Q: The target is the ribosomal protein S18 acetylase RimI from Clostridia.

Target sequence: MNLKIRKAEKSDFNRINELFIEMLQTIYNTDDVNGYEEGCLDRFFDGGEEWISLAVDENEIVAFLSIEVHHEDREYIYLDDFSVTKTYRNKGIGTMLINNAEEFAKKININSICLHVEKSNDAAFRFYERLGYRIFDNQGERYLMVKDL

Starting minibinder: SIPDELAAAVDAVGADVGGAELPARRLFYRLRYAAEKRIRKIDLRRAALGLDDARKFAISDERYEIYRRRIERRVPDPELRAKFFELLDLLNA

Backbone model:
């Protein structure tokens, strides 16, 4: 493997959409899912604060992570859609993407990064705990997890 | 809005009777994902920012009954009806 992390561009949409479909198939245990609607990701490609981080093995995009910057009473990064293609799971790629998002937050002087994890997804929960995330709020079916940087 | 898209989805299923189950199931999962994402974003704002609004969709009881009856009338497959009822309940939280 020769993995690199890079920022997504609009031309990457179709491959990101394939990874998203795979993610939904796993979440809902069904093939009966749709990808992103056209234009749905435009705000991530237009040079703003919202972007998508990609893990690329040579020329193959194998994972993505959607990153949002929030400027309310306090500033924080929110990690949204996150998918690693099945054959590349459990190889440290998720950690690389999360570390990249944390380094981004530090570069722009944002000290808080958070995400949701389904309570039913114990593997994901343990993954984020290993990376130093802690439960910030119990929200019914999900935890909101936070890491102070 | 998610409630309007649900109503349109139910109408589309009703018009495509007799084998439209795959399109209807895809529509259900699309709307379910959209609704769950909206709920996550509302919950994020409530918890992280002190924004104190019950921002799930919170459709009125009257609208809930209108949509429920529409699903019952227009979606013939019982399993698919149950899925649409689950989504409707999510919107009335």
């Amino acid at each position: 493997m020769n993995l690199k992390i890079r920022k997504a561009e609009k031309s990457d949409f179709n491959r990101i959409n394939e990874l998203f479909i795979e993610m939904l198939q796993t979440i809902y245990n069904t093939d009966d899912v749709n990808g992103y609607e056209e234009g749905c990701l435009d705000r991530f490609f237009d040079g703003g604060e919202e972007w998508i981080s990609l893990a690329v093995d040579e020329n193959e995009i194998v994972a993505f992570l959607s990153i949002e910057v929030h400027h309310e009473d306090r500033e924080y990064i929110y990690l949204d859609d996150f998918s690693v293609t099945k054959t590349y799971r459990n190889k440290g790629i998720g950690t690389m993407l999360i570390n990249n998002a944390e380094e981004f937050a530090k570069k722009i002087n944002i000290n808080s990064i958070c995400l949701h994890v389904e309570k039913s997804n114990d593997a994901a929960f343990r993954f984020y705990e290993r990376l130093g995330y802690r439960i910030f709020d119990n929200q019914g079916e999900r935890y909101l997890m936070v890491k102070d940087l | 809005s998610i409630p309007d898209e649900l109503a349109a989805a139910v109408d589309a299923v009703g018009a495509d009777v007799g084998g439209a189950e795959l399109p209807a199931r895809r529509l259900f999962y699309r709307l379910r994902y959209a609704a769950e994402k909206r709920i996550r974003k509302i919950d994020l704002r409530r918890a992280a920012l002190g924004l104190d609004d019950a921002r799930k969709f919170a459709i009125s009881d009257e609208r809930y009954e209108i949509y429920r009856r529409r699903i019952e009338r227009r979606v013939p497959d019982p399993e698919l009806r149950a899925k649409f009822f689950e989504l409707l309940d999510l919107l009335n939280a």

A: All structures and effects on binding described here are computed predictions, not laboratory measurements.

Q: How does the binder swap Arg25Gln affect the thermodynamic favourability of binding?

A: It is predicted to go down, so the start remains the baseline. Arg25, on binder helix 2, rests against target Asp32, which glutamine hardly reaches. Binder Arg26 picks up a salt bridge to that aspartate, but apparently cannot make up for losing a long, positive neighbour.

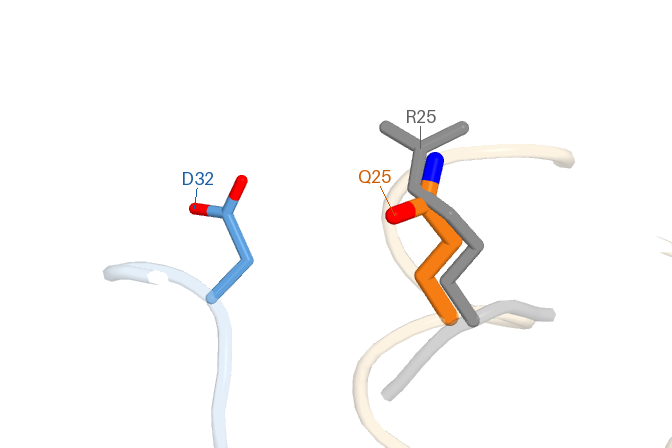
Arg25Gln beside target Asp32, with the old side chain gray, the new one orange and target residues blue. The close-ups each come from a single predicted structure, whose polar contacts are dashed; the text follows the consensus of the predictions, so the two can differ.

Q: Would Arg30Glu/Glu36Phe make the binder better?

A: Probably not; it looks far worse. On helix 2, Arg30's salt bridge to target Glu37 gives way to two neighbouring negative charges, though Glu30 hydrogen-bonds to target Asn34. Phe36 loses the glutamate's hydrogen bond to target Tyr28. Either swap could be costly.

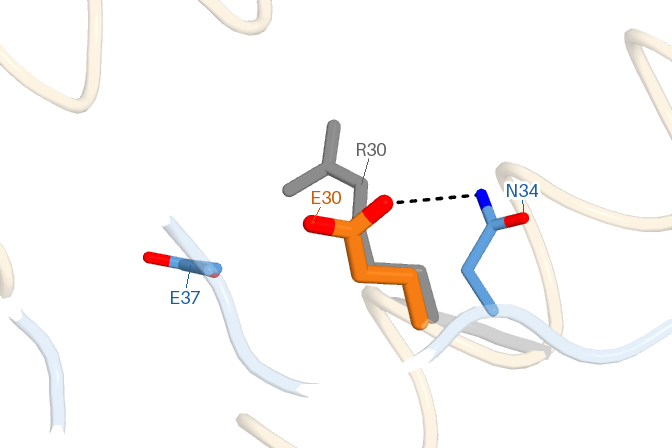
Arg30Glu with target Asn34 and Glu37.

Q: Is the Arg32Tyr variant a gain, a loss or neutral for binding?

A: A predicted loss. Both side chains reach from helix 2 to lie against target Tyr28, while binder Tyr29 loses contact with target Asp32. The contacts offer little explanation.

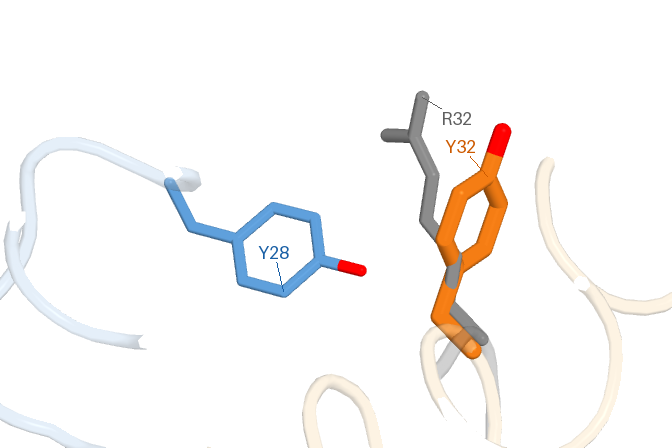
Arg32Tyr with target Tyr28.

Q: Should Ala48Leu/Leu51Arg be avoided?

A: No, it boosts predicted binding and becomes the baseline. Ala48, late in helix 2, touches only target Tyr76, whereas leucine also reaches Arg74 and Phe136. In the following binder loop, Leu51 has no stable partner, but arginine forms a salt bridge with target Asp73. Fuller packing and charge pairing may both help.

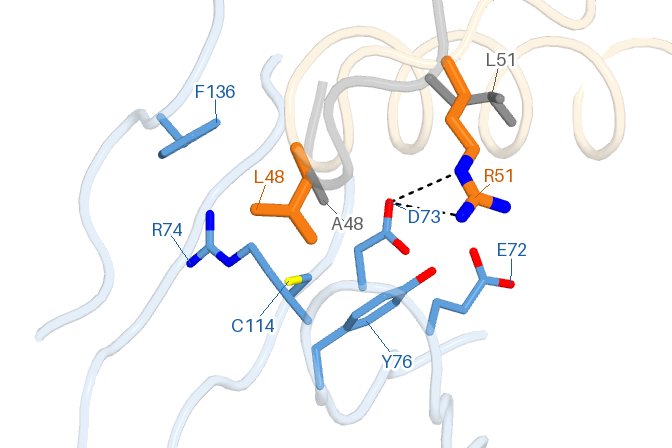
Ala48Leu/Leu51Arg with target Asp73, Arg74, Tyr76 and Phe136.

Q: Does Leu44Gly/Ile66Glu make this a weaker binder?

A: No, modelled binding is about unchanged, and the baseline stays. Glycine gives up Leu44's helix 2 packing against target Tyr76, Tyr78, His116 and Leu144. Binder Arg40 and Lys41 gain salt bridges to target Asp80, which may compensate. Position 66, on helix 3, makes no lasting contact either way.

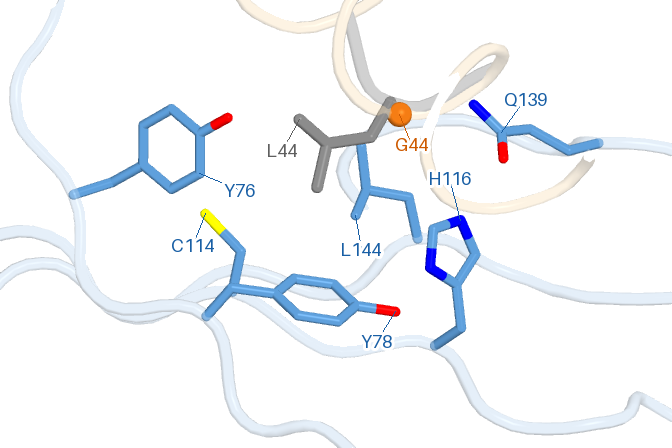
Leu44Gly with target Tyr76, Tyr78, His116 and Leu144.

Q: Would Arg40Gln/Leu44Phe bind any differently from the baseline?

A: Yes, far more weakly in the prediction. Gln40 keeps arginine's contacts with target His116 and Arg142, and Phe44 adds target Cys114 to leucine's partners, while binder Lys37 stops packing against target Asp80. The lost charge or the bulky ring might be responsible, but the contacts do not settle it.

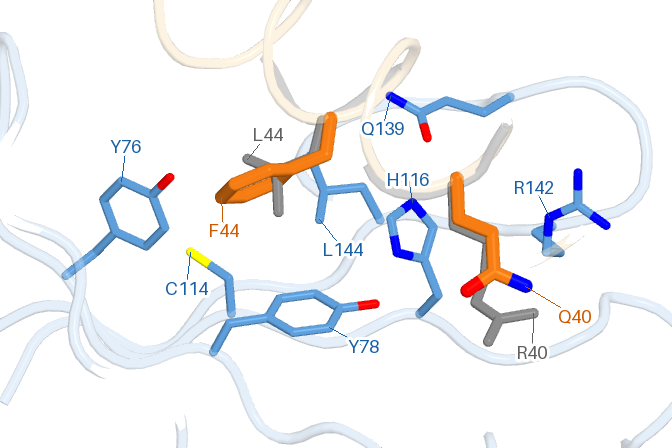
Arg40Gln/Leu44Phe with target Tyr76, Tyr78, Cys114, His116 and Arg142.

Q: What does Arg40His/Leu44Ile do to the favourability of binding?

A: It is expected to fall. His40 keeps arginine's packing and adds a hydrogen bond to target Arg142, but Ile44 loses target Leu144. Since the variant with glycine at 44 holds up, replacing Arg40 may be the shared problem in this variant and the previous one, though neither isolates it.

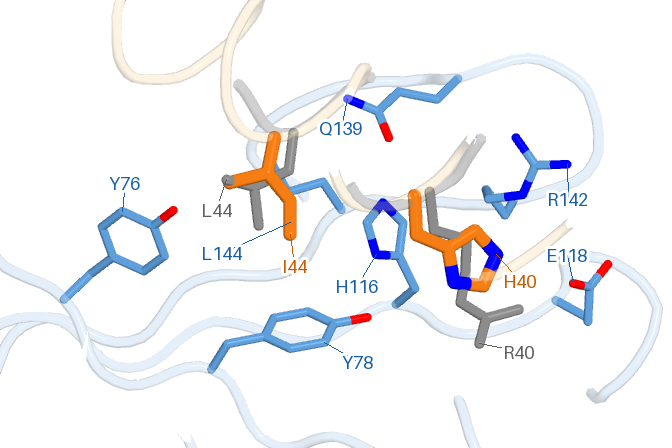
Arg40His/Leu44Ile with target Tyr76, Tyr78, His116, Arg142 and Leu144.

Q: Would Arg51Lys improve the binder?

A: Probably not; it looks unchanged, and Arg51 stays. Lysine makes the same salt bridge from the loop to target Asp73, suggesting that either positive side chain serves.

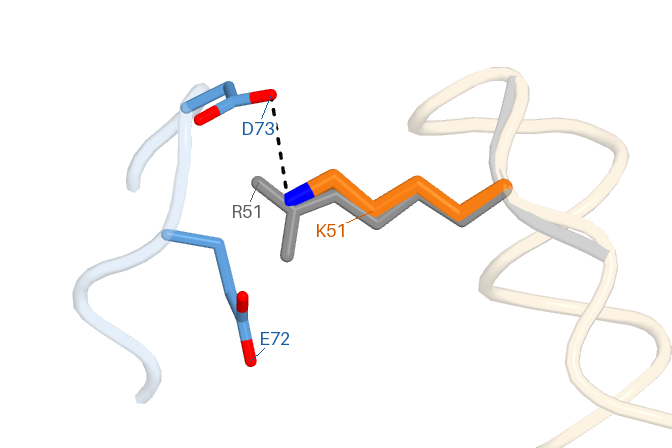
Arg51Lys with target Glu72 and Asp73.

Q: How would you label Leu48Lys/Leu49Pro: gain, loss or neutral?

A: Neutral, by prediction, so both leucines stay. Lys48 keeps target Arg74 but loses Tyr76 and Phe136, and Pro49 gives up target Glu72 and Arg74. At the other end of helix 2, binder Arg26 gains hydrogen bonds to target Val33 and Asn34, perhaps offsetting the lost packing.

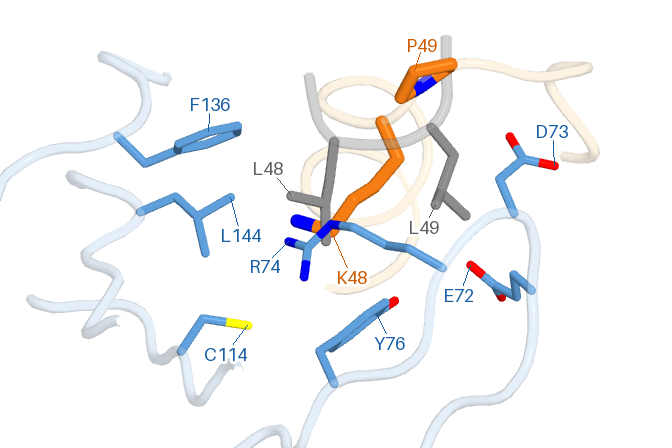
Leu48Lys/Leu49Pro with target Glu72, Arg74, Tyr76 and Phe136.

Q: Is Leu27Lys/Glu36Val one to avoid?

A: Yes, computed binding drops. Position 27 on helix 2 only grazes target Asn34 either way, and position 36 trades a faint contact with target Tyr28 for one with Arg142. Binder Tyr33 also loses a backbone hydrogen bond to target Tyr28. Both variants with a hydrophobic residue at 36 fare poorly, hinting that glutamate suits it, but each carries a second swap.

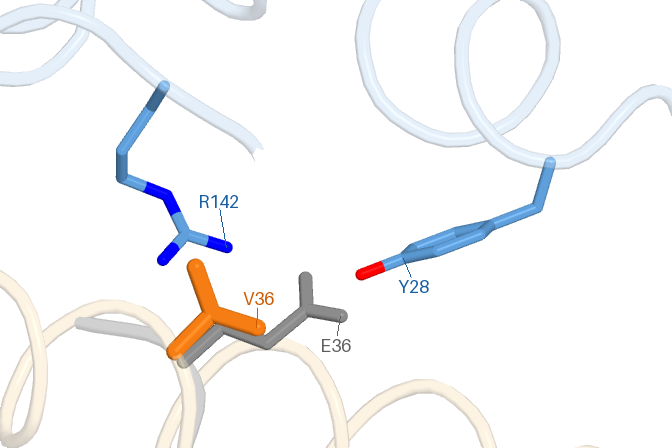
Glu36Val with target Tyr28 and Arg142.

Q: Does Tyr29Met/Arg63Gln weaken the binder?

A: No, it is predicted to bind more strongly, and both swaps join the baseline. On helix 2, Met29 keeps tyrosine's contacts with target Tyr28, Thr30 and Val33 and adds Asp32. Binder Arg30 gains a hydrogen bond to the backbone of target Gly35. Position 63 on helix 3 has no stable contact before or after, so a better fit by flexible methionine is plausible, though not isolated.

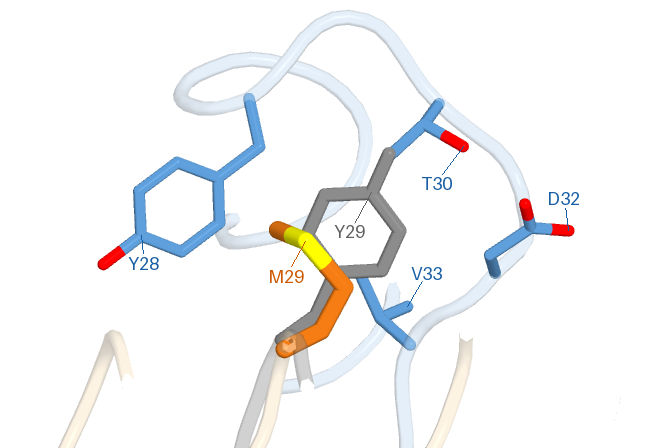
Tyr29Met with target Tyr28, Thr30, Asp32 and Val33.

Q: Would Arg32Ser/Arg45Leu change how the binder holds the target?

A: Yes, the modelled hold is far weaker. Short Ser32 scarcely reaches target Tyr28, where arginine packs, and Leu45, further along helix 2, cannot keep the salt bridge to target Glu72. Both losses may contribute.

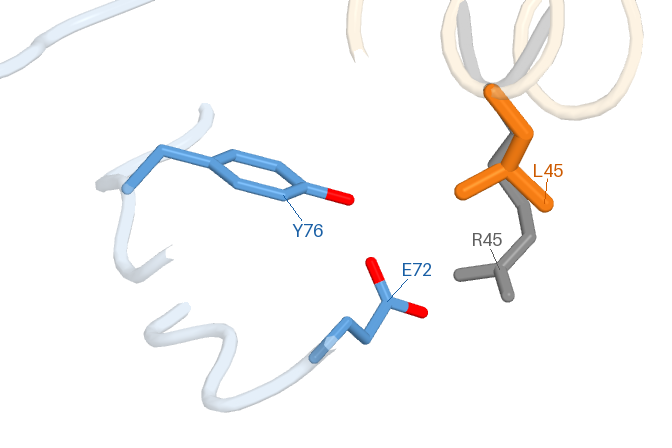
Arg45Leu with target Glu72 and Tyr76.

Q: How is the favourability of binding affected by Arg30Thr/Tyr33Lys?

A: It is essentially unaffected in the prediction, and the baseline stands. Thr30 loses the salt bridge to target Glu37 but hydrogen-bonds to Asn34. Lys33 still lies against target Phe20 and Leu24, trading tyrosine's hydrogen bond to Asp81 for one to the Gly35 backbone. Its long hydrocarbon stem may partly stand in for the ring.

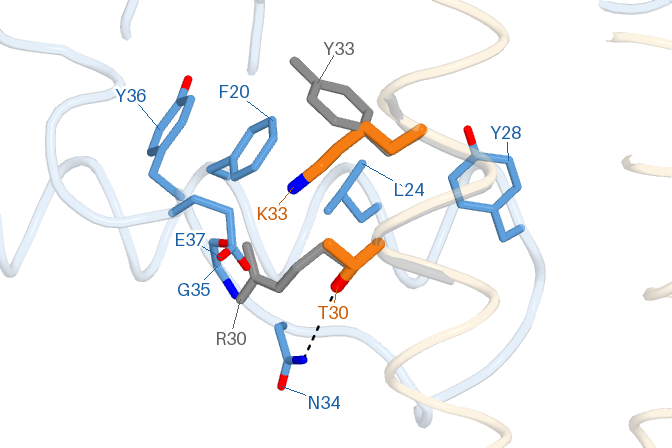
Arg30Thr/Tyr33Lys with target Phe20, Leu24, Asn34, Gly35 and Glu37.

Q: Would Arg26Lys/Arg30Gln make a better binder?

A: Probably not; it looks about the same and is not kept. Lys26 preserves the charge and the contact with target Asp32, adding Asn34. Gln30 replaces arginine's salt bridge and other contacts with a hydrogen bond to target Glu37. A neutral polar residue seems tolerable at 30.

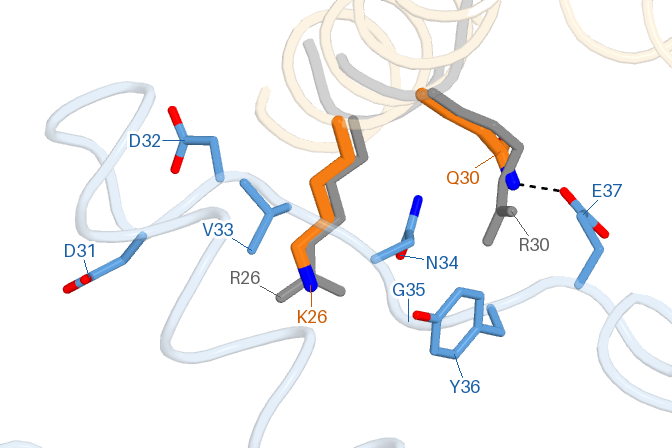
Arg26Lys/Arg30Gln with target Asp32, Asn34 and Glu37.

Q: Gain, loss or neutral for Lys37Arg/Ile39Gln?

A: Predicted neutral, leaving the baseline as it is. In the middle of helix 2, Lys37 pairs with target Asp80 and Asp81, while arginine pairs with Glu68 and Asp80 and comes near the target's positive Arg43. This acidic patch appears to accept either. Binder position 39 only brushes target Arg142 in both forms.

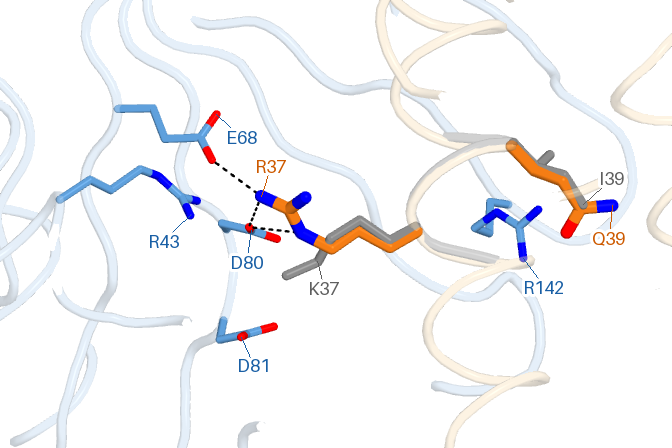
Lys37Arg/Ile39Gln with target Arg43, Glu68, Asp80, Asp81 and Arg142.

Q: Should Arg45Tyr be avoided?

A: No, it improves computed binding and is carried forward. Arginine's salt bridge to target Glu72 becomes a hydrogen bond plus packing. Elsewhere, binder Tyr33 regains target Met23 and binder Leu27 gains a backbone hydrogen bond to target Asn34, although binder Met29 loses some contacts. Tyrosine may suit this spot by offering both a broad surface and a polar tip, which leucine lacks.

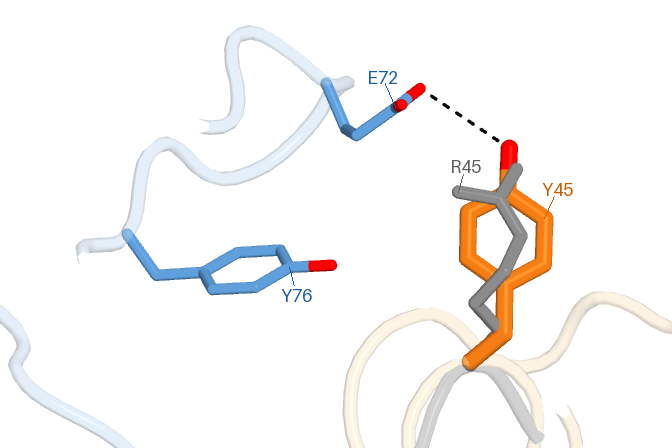
Arg45Tyr with target Glu72 and Tyr76.

Q: Does Arg26Val/Arg30Thr make the binder weaker?

A: Yes, far weaker by prediction. In the baseline, Arg26 lies against target Asp32 and Val33, and Arg30 engages target Phe20, Asn34, Gly35 and Glu37. The variant cannot be placed reliably, so its contacts are unknown. Thr30 is tolerated in an earlier pairing, which casts suspicion on Val26 or on removing both charges together.

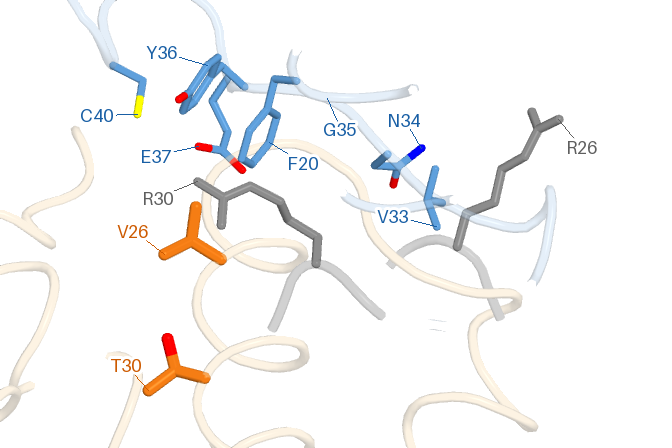
Arg26Val/Arg30Thr, laid onto the baseline's pose, with target Phe20, Val33, Asn34, Gly35 and Glu37.

Q: Would Arg32Ala/Leu48Phe bind any differently from the baseline?

A: Yes, more weakly, the model suggests. Phe48 keeps leucine's partners and adds target Cys114 and Val146, but Ala32 loses target Tyr28. Every variant replacing Arg32 fares worse, so that loss may outweigh the extra packing, though phenylalanine's own effect is unknown.

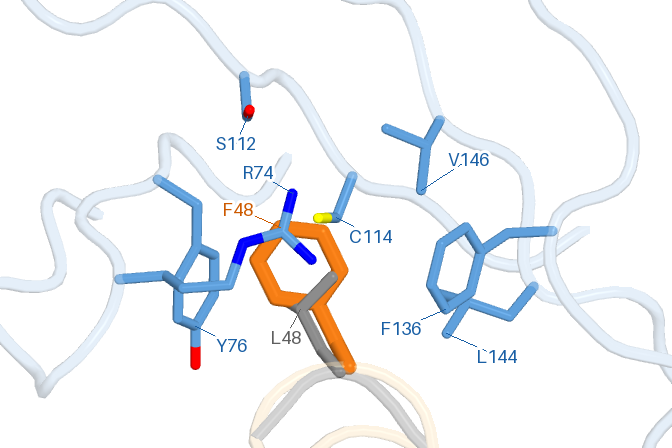
Leu48Phe with target Arg74, Tyr76, Cys114, Phe136 and Val146.

Q: Which design comes out best overall?

A: The one carrying Tyr29Met/Arg45Tyr/Ala48Leu/Leu51Arg/Arg63Gln, which is predicted to bind far better than the start, with a confidently modelled interface.

Its sequence: SIPDELAAAVDAVGADVGGAELPARRLFMRLRYAAEKRIRKIDLYRALLGRDDARKFAISDEQYEIYRRRIERRVPDPELRAKFFELLDLLNA

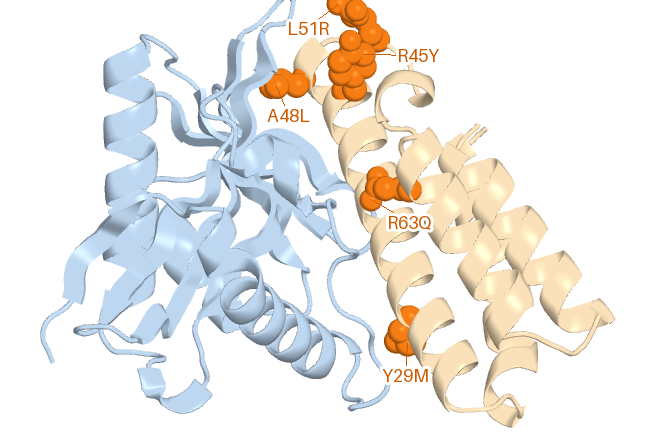
The whole final complex, with the target pale blue, the binder pale orange and side chains that differ from the start as orange spheres.

Q: What does this target want from a binder?

A: The predictions favour an interface carried by helix 2, with positive side chains facing the target's acidic patches. That means binder Arg25 and a basic residue at 26 near target Asp32, binder Lys37 or Arg37 near target Asp80, and binder Lys41 near target Glu68. Either arginine or lysine at loop position 51 can meet target Asp73.

Between these charges, they favour packing: binder Met29 and Arg32 against target Tyr28, a long or aromatic side chain at 33 against target Phe20 and Leu24, and binder Tyr45 against target Glu72, the only improvement traced to a single swap. Binder Leu44 and Leu48 cover the surface around target Tyr76, though each is replaced without clear cost in one paired variant.

They disfavour glutamine at binder position 25 and replacing Arg32. With less certainty, because the swaps come in pairs, they also argue against an acid at 30, removing the charges at both 26 and 30, a hydrophobic residue at 36, leucine at 45 and replacing Arg40.